User: How can a minibinder grip a site that mixes small nonpolar side chains with charged ones and exposed backbone? The target is an HTH MarR-type domain-containing protein from Sphingomonadaceae.

Target sequence: MARKPLRLDQFMPYRLSVAANRVSGAVASAYDRLFALSVPEWRVIAVLAESEGATQNAIGQKTAMDKVTVSRAAISLAGRGLIERSPNPRDGRSHMLSLSREGRNLYRRIAPKALELEADIFSVLSQEDLARFREALDHVARKAAELSGKRD

Starting binder: MNLDDMTEEEFEELMEKMSNENVLLLMYLLAEAYDDDDDDDDPPFGEKVERFYQIALRVLERQLRQ

The predicted pose of the binder on its target:
Amino acid sequence: MARKPLRLDQFMPYRLSVAANRVSGAVASAYDRLFALSVPEWRVIAVLAESEGATQNAIGQKTAMDKVTVSRAAISLAGRGLIERSPNPRDGRSHMLSLSREGRNLYRRIAPKALELEADIFSVLSQEDLARFREALDHVARKAAELSGKRD
Amino acid sequence: MNLDDMTEEEFEELMEKMSNENVLLLMYLLAEAYDDDDDDDDPPFGEKVERFYQIALRVLERQLRQ
Repeated sequence: MARKPLRLDQFMPYRLSVAANRVSGAVASAYDRLFALSVPEWRVIAVLAESEGATQNAIGQKTAMDKVTVSRAAISLAGRGLIERSPNPRDGRSHMLSLSREGRNLYRRIAPKALELEADIFSVLSQEDLARFREALDHVARKAAELSGKRD
Repeated sequence: MNLDDMTEEEFEELMEKMSNENVLLLMYLLAEAYDDDDDDDDPPFGEKVERFYQIALRVLERQLRQ
């Protein structure tokens, strides 16, 4: 019978968290230095670029950011002239946000750098290993979601 | 722009350079942030939000009188 103490450096949830924090840290440092953007601000920009506009609620859902984090990011981007209001024909009380011309120009500069950072960080994996890693992440995330949604 | 680090004077200067439509957008975003039930897990943000809203309103009113 094996008695196995928990060792954090072998505990996969811990290892995953550490890796995610380090990847996020590298990305956050690059965005701040090159573009004066926080990670939440970059996520808002990316969502608005992909969706051709979104409400604050939709941004929060897509980025998994809470309401305060979305609000702070939106206020910051609006103050820099990077987002603008567009009409919401379905609900006049909520505002659709979209990238301004300046925001789209900034996104075009960020997107290649973001892809460059991804390639750099994951260069330690072959294309085949990266594909396997992506599949493994998807499987684990799906199983974790099932467990948290099953019974509380 | 980091509201936690921005002074009221810096914010006012920024509002004066913005179009009226962008000032209105900022006022909307600040109002939404303030109405999010001031549950004080971030009290410096809520207090600054209120002060900045009043600054933006004052700037907008001045510009509309022109």

Model: It has to cover a helical patch formed by the target's Ala74, Ile75, Ala78 and Gly79 while accommodating Arg72 on one side and strands carrying Glu84, Arg85 and His95 on the other. All structures and binding effects here are model predictions, and experiments might disagree.

User: In the opening round, is glutamate in place of the binder's Asp4, with valine in place of Phe45, an upgrade?

Model: No, a predicted downgrade. Both sit in loops by the target's Arg72, which Asp4 grazes and Phe45 lies against. The variant has no reliable pose. Losing the ring may matter, but the two effects cannot be separated.

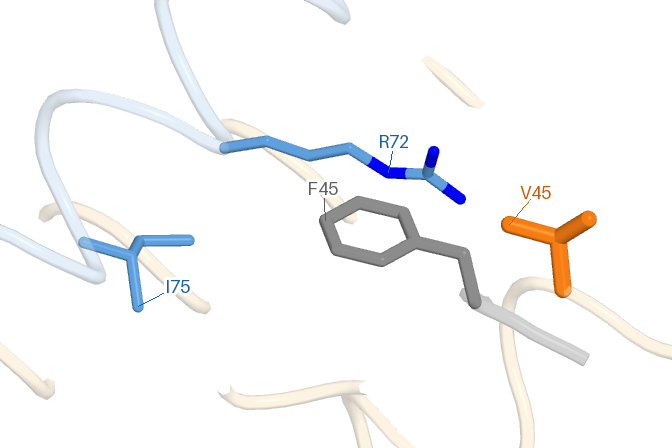
Valine in place of Phe45, overlaid on the earlier pose, with the old side chain gray, the new one orange and the target's Arg72 and Ile75 blue. Dashes in these pictures mark polar contacts in a single prediction; the discussion ignores those that don't recur across predictions.

User: Will the target be bound less tightly with histidine in place of Leu14?

Model: No, far more tightly, by prediction. Leucine in the first helix merely rests on the target's Gly79, whereas histidine hydrogen bonds to its backbone, which glycine leaves accessible. That bond plausibly outweighs some packing lost at the binder's Met1 and Leu26. This becomes the working design.

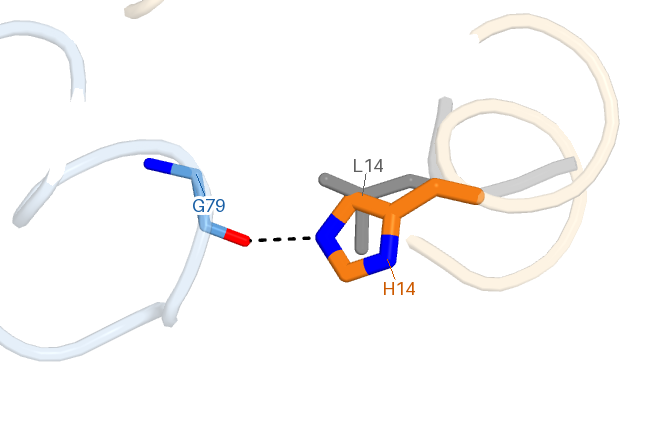
Histidine in place of Leu14, beside the target's Gly79.

User: Would histidine in place of Met1, with aspartate in place of Leu29, mature affinity?

Model: No, computed affinity erodes sharply, and no dependable pose emerges. Met1, in the opening loop, meets the target's Ser76 and Gly79, while Leu29, in the second helix, covers its Ala74 and Ile75. Burying a charge there is probably costly, though either replacement could contribute.

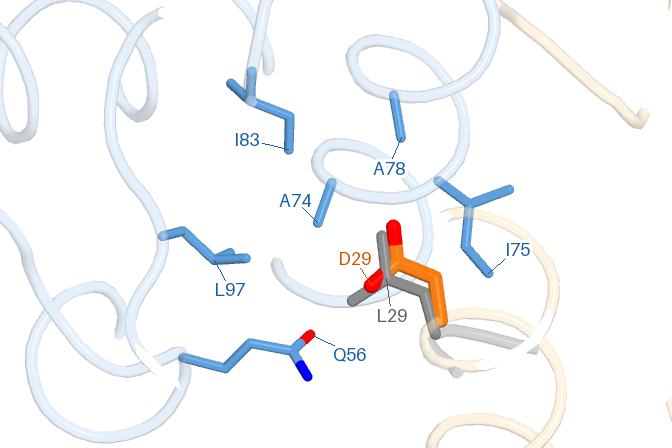
Aspartate in place of Leu29, overlaid on the earlier pose near the target's Ala74 and Ile75.

User: Is tryptophan in place of Tyr28 tolerated without loss of affinity?

Model: Yes, with predicted affinity about unchanged. The larger ring, on the second helix, keeps tyrosine's contact with the target's His95 and also reaches Leu97. There seems to be room but no reward, so tyrosine stays.

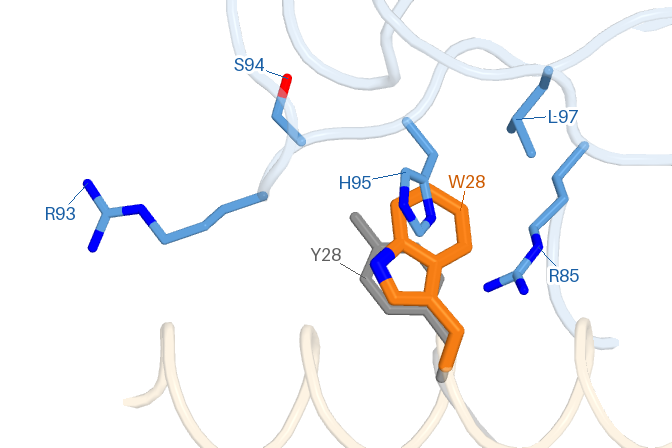
Tryptophan in place of Tyr28, near the target's His95 and Leu97.

User: Is a variant with methionine in place of Leu3 and valine in place of Leu29 worse at binding than the working design?

Model: Yes, far worse in the model. Position 3, in the opening loop, still touches the target's Ile75, and position 29 its Ala74 and Ile75, although the binder's Met18 leaves Gly79. Shorter valine may fit less snugly, but the contacts explain little.

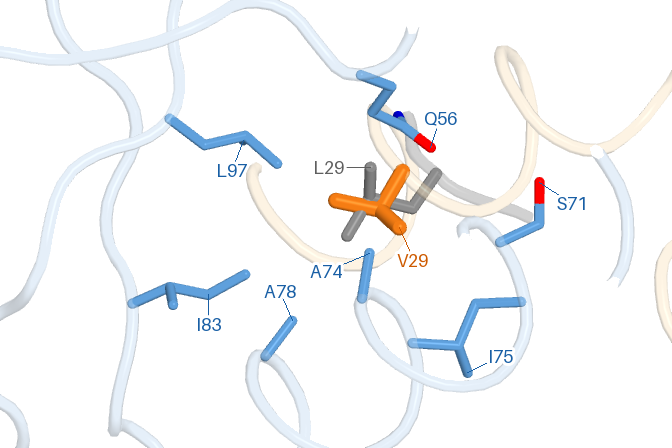
Valine in place of Leu29, facing the target's Ala74 and Ile75.

User: How does isoleucine in place of Leu26 alter the interaction?

Model: The predicted interaction is diminished. This second-helix position trades the target's Ile75 for Ala78. The two side chains are isomers, so shape is the likely cause: isoleucine branches right next to the backbone.

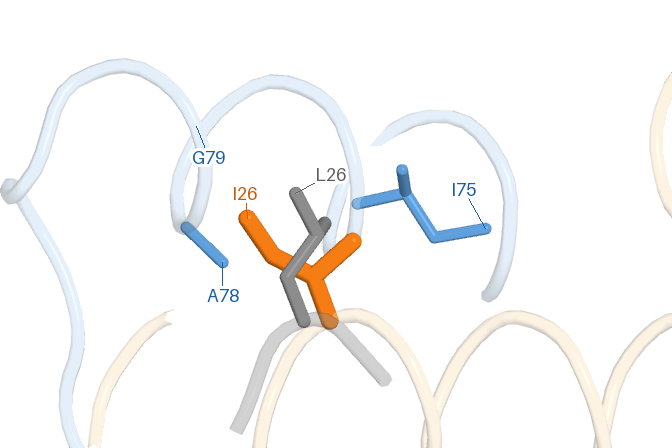
Isoleucine in place of Leu26, by the target's Ile75, Ala78 and Gly79.

User: Is glutamine in place of Asn22, with tyrosine in place of Phe45, an upgrade?

Model: Yes, a predicted upgrade, and both enter the working design. Either amide at position 22, in the second helix, only brushes the target's Gly81, and either ring at 45 lies against its Arg72 and Ile75. The unchanged contacts neither explain the gain nor assign the credit.

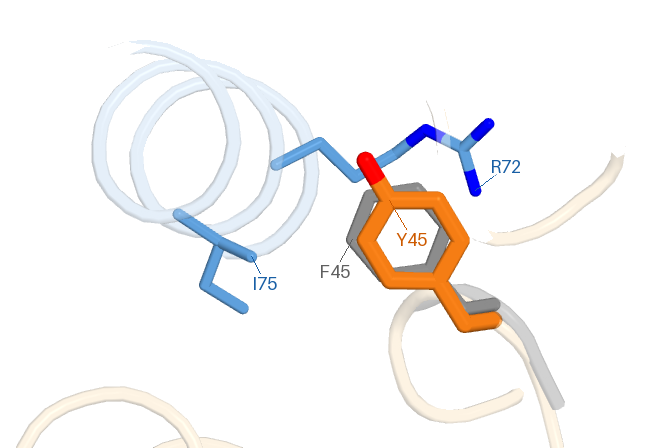
Tyrosine in place of Phe45, against the target's Arg72 and Ile75.

User: Will binding be looser with glutamate in place of Pro44 and phenylalanine in place of Tyr45?

Model: Yes, looser binding is expected. Proline nestles against the target's Val68 and Arg72, while glutamate finds no lasting partner. Phenylalanine keeps Arg72 but loses Ile75. Proline's rigidity may help position this loop, though neither replacement is isolated.

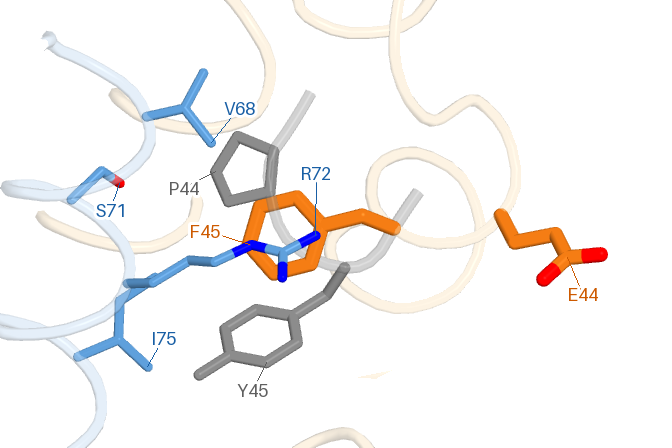
Glutamate in place of Pro44 and phenylalanine in place of Tyr45, near the target's Val68, Arg72 and Ile75.

User: Would glutamine in place of Leu26 count as affinity maturation?

Model: No, modelled affinity erodes. In the working design, leucine now spans the target's Ile75 and Ala78. Glutamine exchanges that packing for a hydrogen bond to the Ile75 backbone, apparently poor compensation on a nonpolar surface.

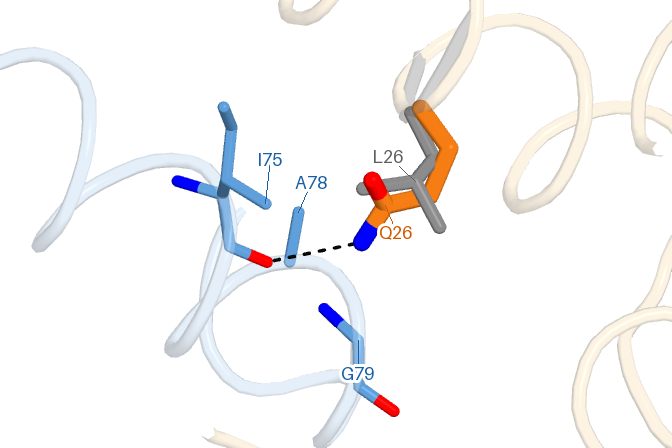
Glutamine in place of Leu26, near the target's Ile75 and Ala78.

User: Is lysine in place of Leu24 tolerated?

Model: Yes, with computed affinity essentially unchanged. Both side chains only skim the target's Arg85 from the second helix, probably too remotely for the added charge to matter. Leucine stays.

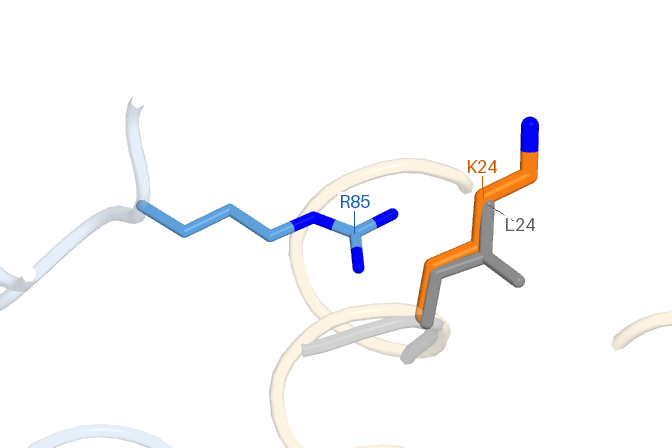
Lysine in place of Leu24, near the target's Arg85.

User: Is the variant with glutamate in place of Tyr45 a worse binder?

Model: Yes, it is predicted to be worse. An acid might seem to suit the target's Arg72, but it scarcely reaches it and abandons Ile75. The binder's Pro44 also loses Arg72. A broad ring seems more useful here than an opposite charge.

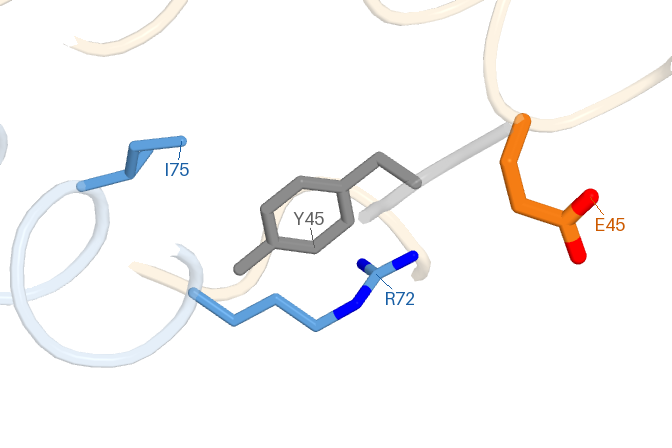
Glutamate in place of Tyr45, by the target's Arg72 and Ile75.

User: What does valine in place of Leu29 do to the interaction on its own?

Model: The modelled interaction is greatly diminished. Leucine covers the target's Ala74 and Ile75, whereas the valine variant has no trustworthy pose. Being nonpolar is apparently not enough, and this replacement could account for the earlier loss when it accompanied methionine in place of Leu3.

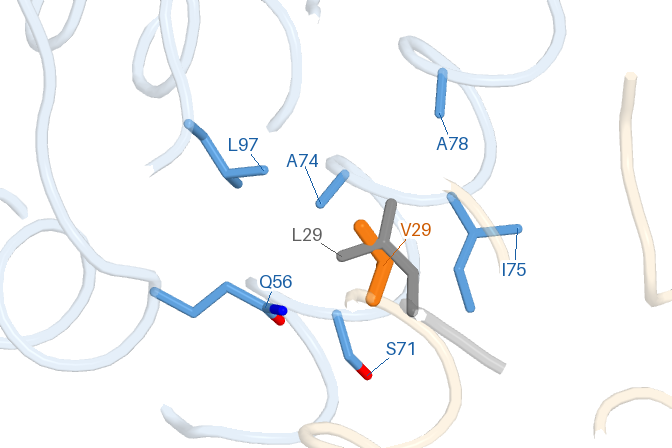
Valine in place of Leu29, with the target's Ala74, Ile75 and Leu97.

User: Is valine in place of Leu26 an upgrade?

Model: No, a large predicted downgrade. Valine keeps the target's Ala78 but loses Ile75, and the binder's Pro44 slips off Arg72. Like isoleucine, valine branches early, and it is smaller too, suggesting that this position needs reach.

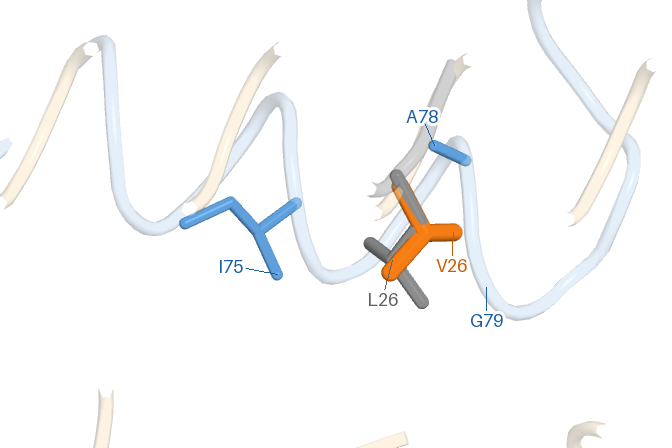
Valine in place of Leu26, facing the target's Ile75 and Ala78.

User: Will the target be held less tightly with tyrosine in place of Leu24 and arginine in place of Tyr45?

Model: Yes, much less tightly in the prediction. Tyr24 settles against the target's Arg85, but Arg45 gives up the ring's packing and brings positive charge close to the target's Arg72, which Pro44 stops touching. Repulsion is a plausible cause, though the effects are entangled.

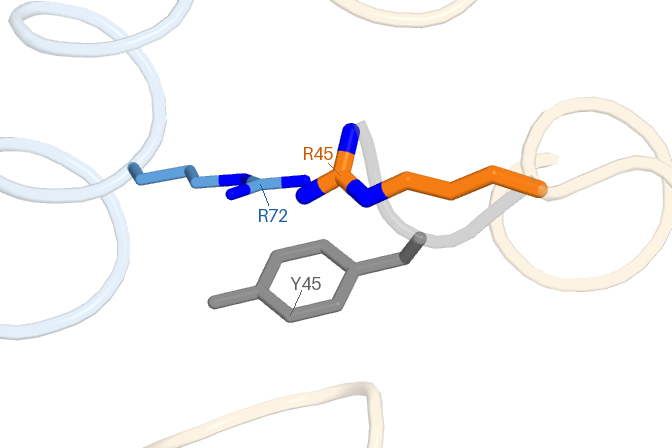
Arginine in place of Tyr45 near the target's Arg72, with the old binder overlaid on the new pose.

User: Would methionine in place of Leu25, with tryptophan in place of Leu29, mature affinity?

Model: No, predicted affinity falls steeply. Leu25 reaches from the second helix to the target's Ala78, Ile83 and Glu84, beside Leu29 on Ala74 and Ile75. The variant cannot be placed with confidence. Tryptophan may be too bulky, but methionine could share the blame.

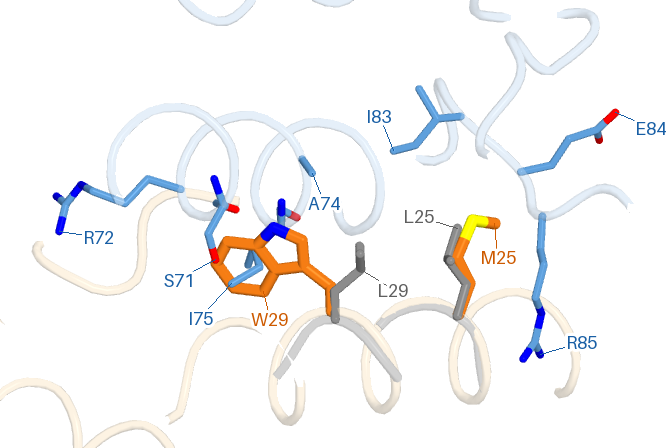
Methionine in place of Leu25 and tryptophan in place of Leu29, overlaid on the earlier pose near the target's Ala74, Ile75, Ile83 and Glu84.

User: Is glutamate in place of Asp35 tolerated without loss?

Model: Yes, expected affinity stays about level. Neither acid at this second-helix position has a stable contact with the target, so extra length presumably changes little. Aspartate stays.

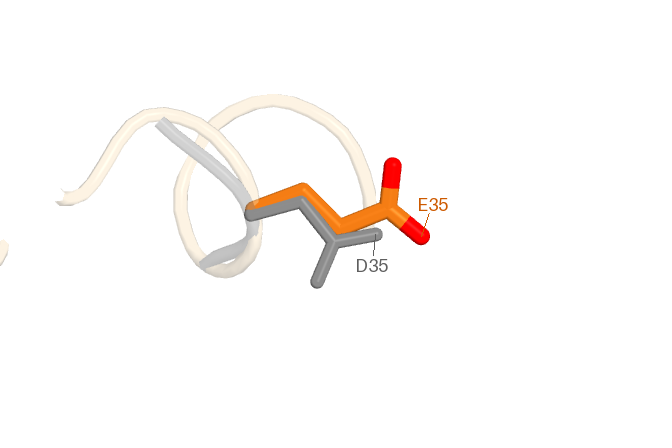
Glutamate in place of Asp35, with no target residue close enough to draw.

User: Does glutamate in place of Asp4, by itself, bind worse than the working design?

Model: Yes, worse by prediction. Asp4 now forms a salt bridge with the target's Arg72, and so does glutamate, so the contacts don't explain the loss. The longer side chain may cost more to hold still.

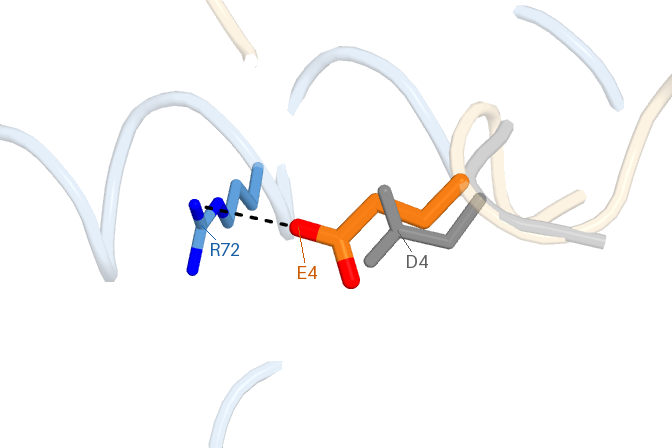
Glutamate in place of Asp4, beside the target's Arg72.

User: How do phenylalanine in place of Leu24 and histidine in place of Leu30 alter the interaction?

Model: The computed interaction is greatly diminished, with no convincing pose. On the second helix, Leu24 is peripheral, near the target's Arg85, while Leu30 leans on its Ile75. A polar ring may suit that nonpolar partner poorly, but neither replacement is tested alone.

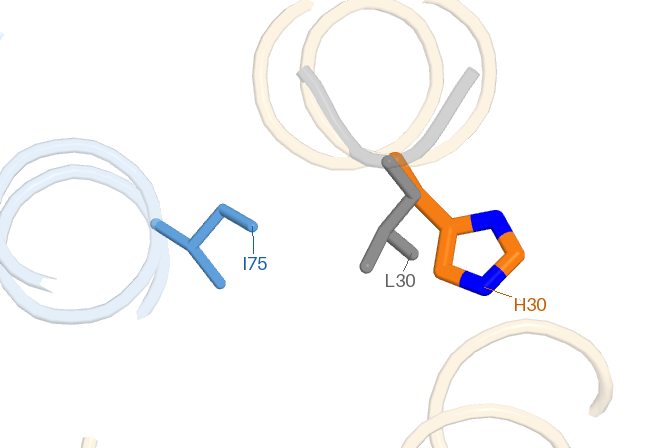
Histidine in place of Leu30, next to the target's Ile75.

User: Is threonine in place of Leu25, with methionine in place of Leu26, an upgrade?

Model: Yes, a predicted upgrade, and both are kept. Threonine gives up the target's Ala78 and Ile83, retains Glu84 and hydrogen bonds to the Arg85 backbone. Long, flexible methionine still spans Ile75 and Ala78. The binder's Tyr28 also gains the target's Arg85, and Leu29 its Leu97. A closer fit to the strands may explain the gain, which belongs to the pair.

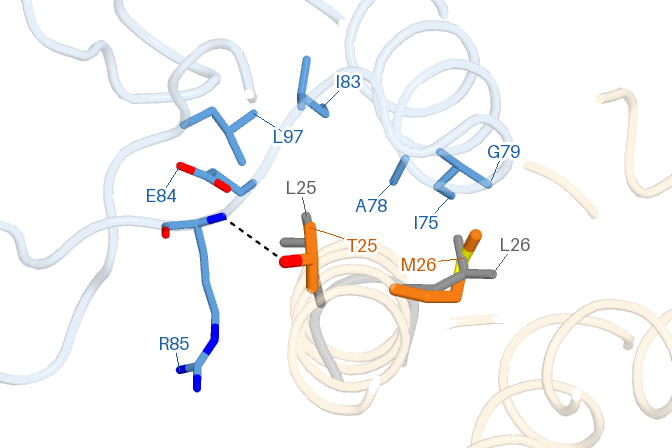
Threonine in place of Leu25 and methionine in place of Leu26, with the target's Ile75, Ala78, Glu84 and Arg85.

User: Which design is best overall?

Model: That one, carrying His14, Gln22, Thr25, Met26 and Tyr45. Its predicted binding is far better than the starting binder's, and its modelled interface is confident.

Final binder: MNLDDMTEEEFEEHMEKMSNEQVLTMMYLLAEAYDDDDDDDDPPYGEKVERFYQIALRVLERQLRQ

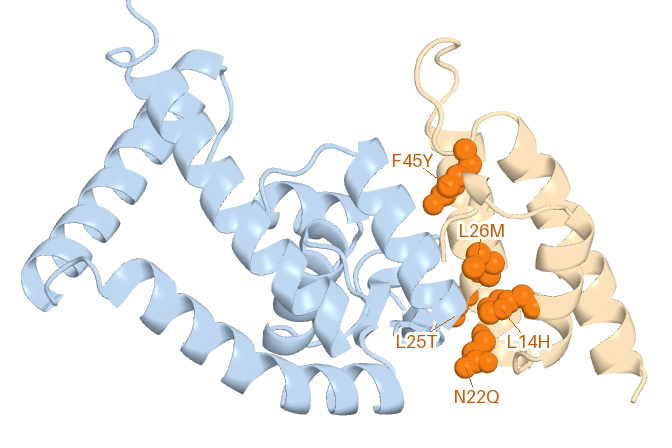
The final complex, with the target pale blue, the binder pale orange and side chains that differ from the start as orange spheres.

User: What does this target want from a binder?

Model: The predictions favor nonpolar cover around the target's Ile75, from the binder's Leu3, Leu29 and a leucine or methionine at 26. At the edges they favor hydrogen bonds to the target's backbone: Met1 to Ser76, Tyr28 to His95, Thr25 (tested alongside Met26) to Arg85, and above all His14 to Gly79. Around the target's Arg72, they favor the binder's Asp4, Pro44 and an aromatic ring at 45, tyrosine in the best design.

They disfavor early branching or a polar amide at 26, charge at 45 and a longer acid at 4. Every variant that gives up Leu29, whether for a smaller, bulkier or charged side chain, is predicted to bind far worse. Lysine at 24, tryptophan at 28 and glutamate at 35 appear acceptable but offer no predicted advantage.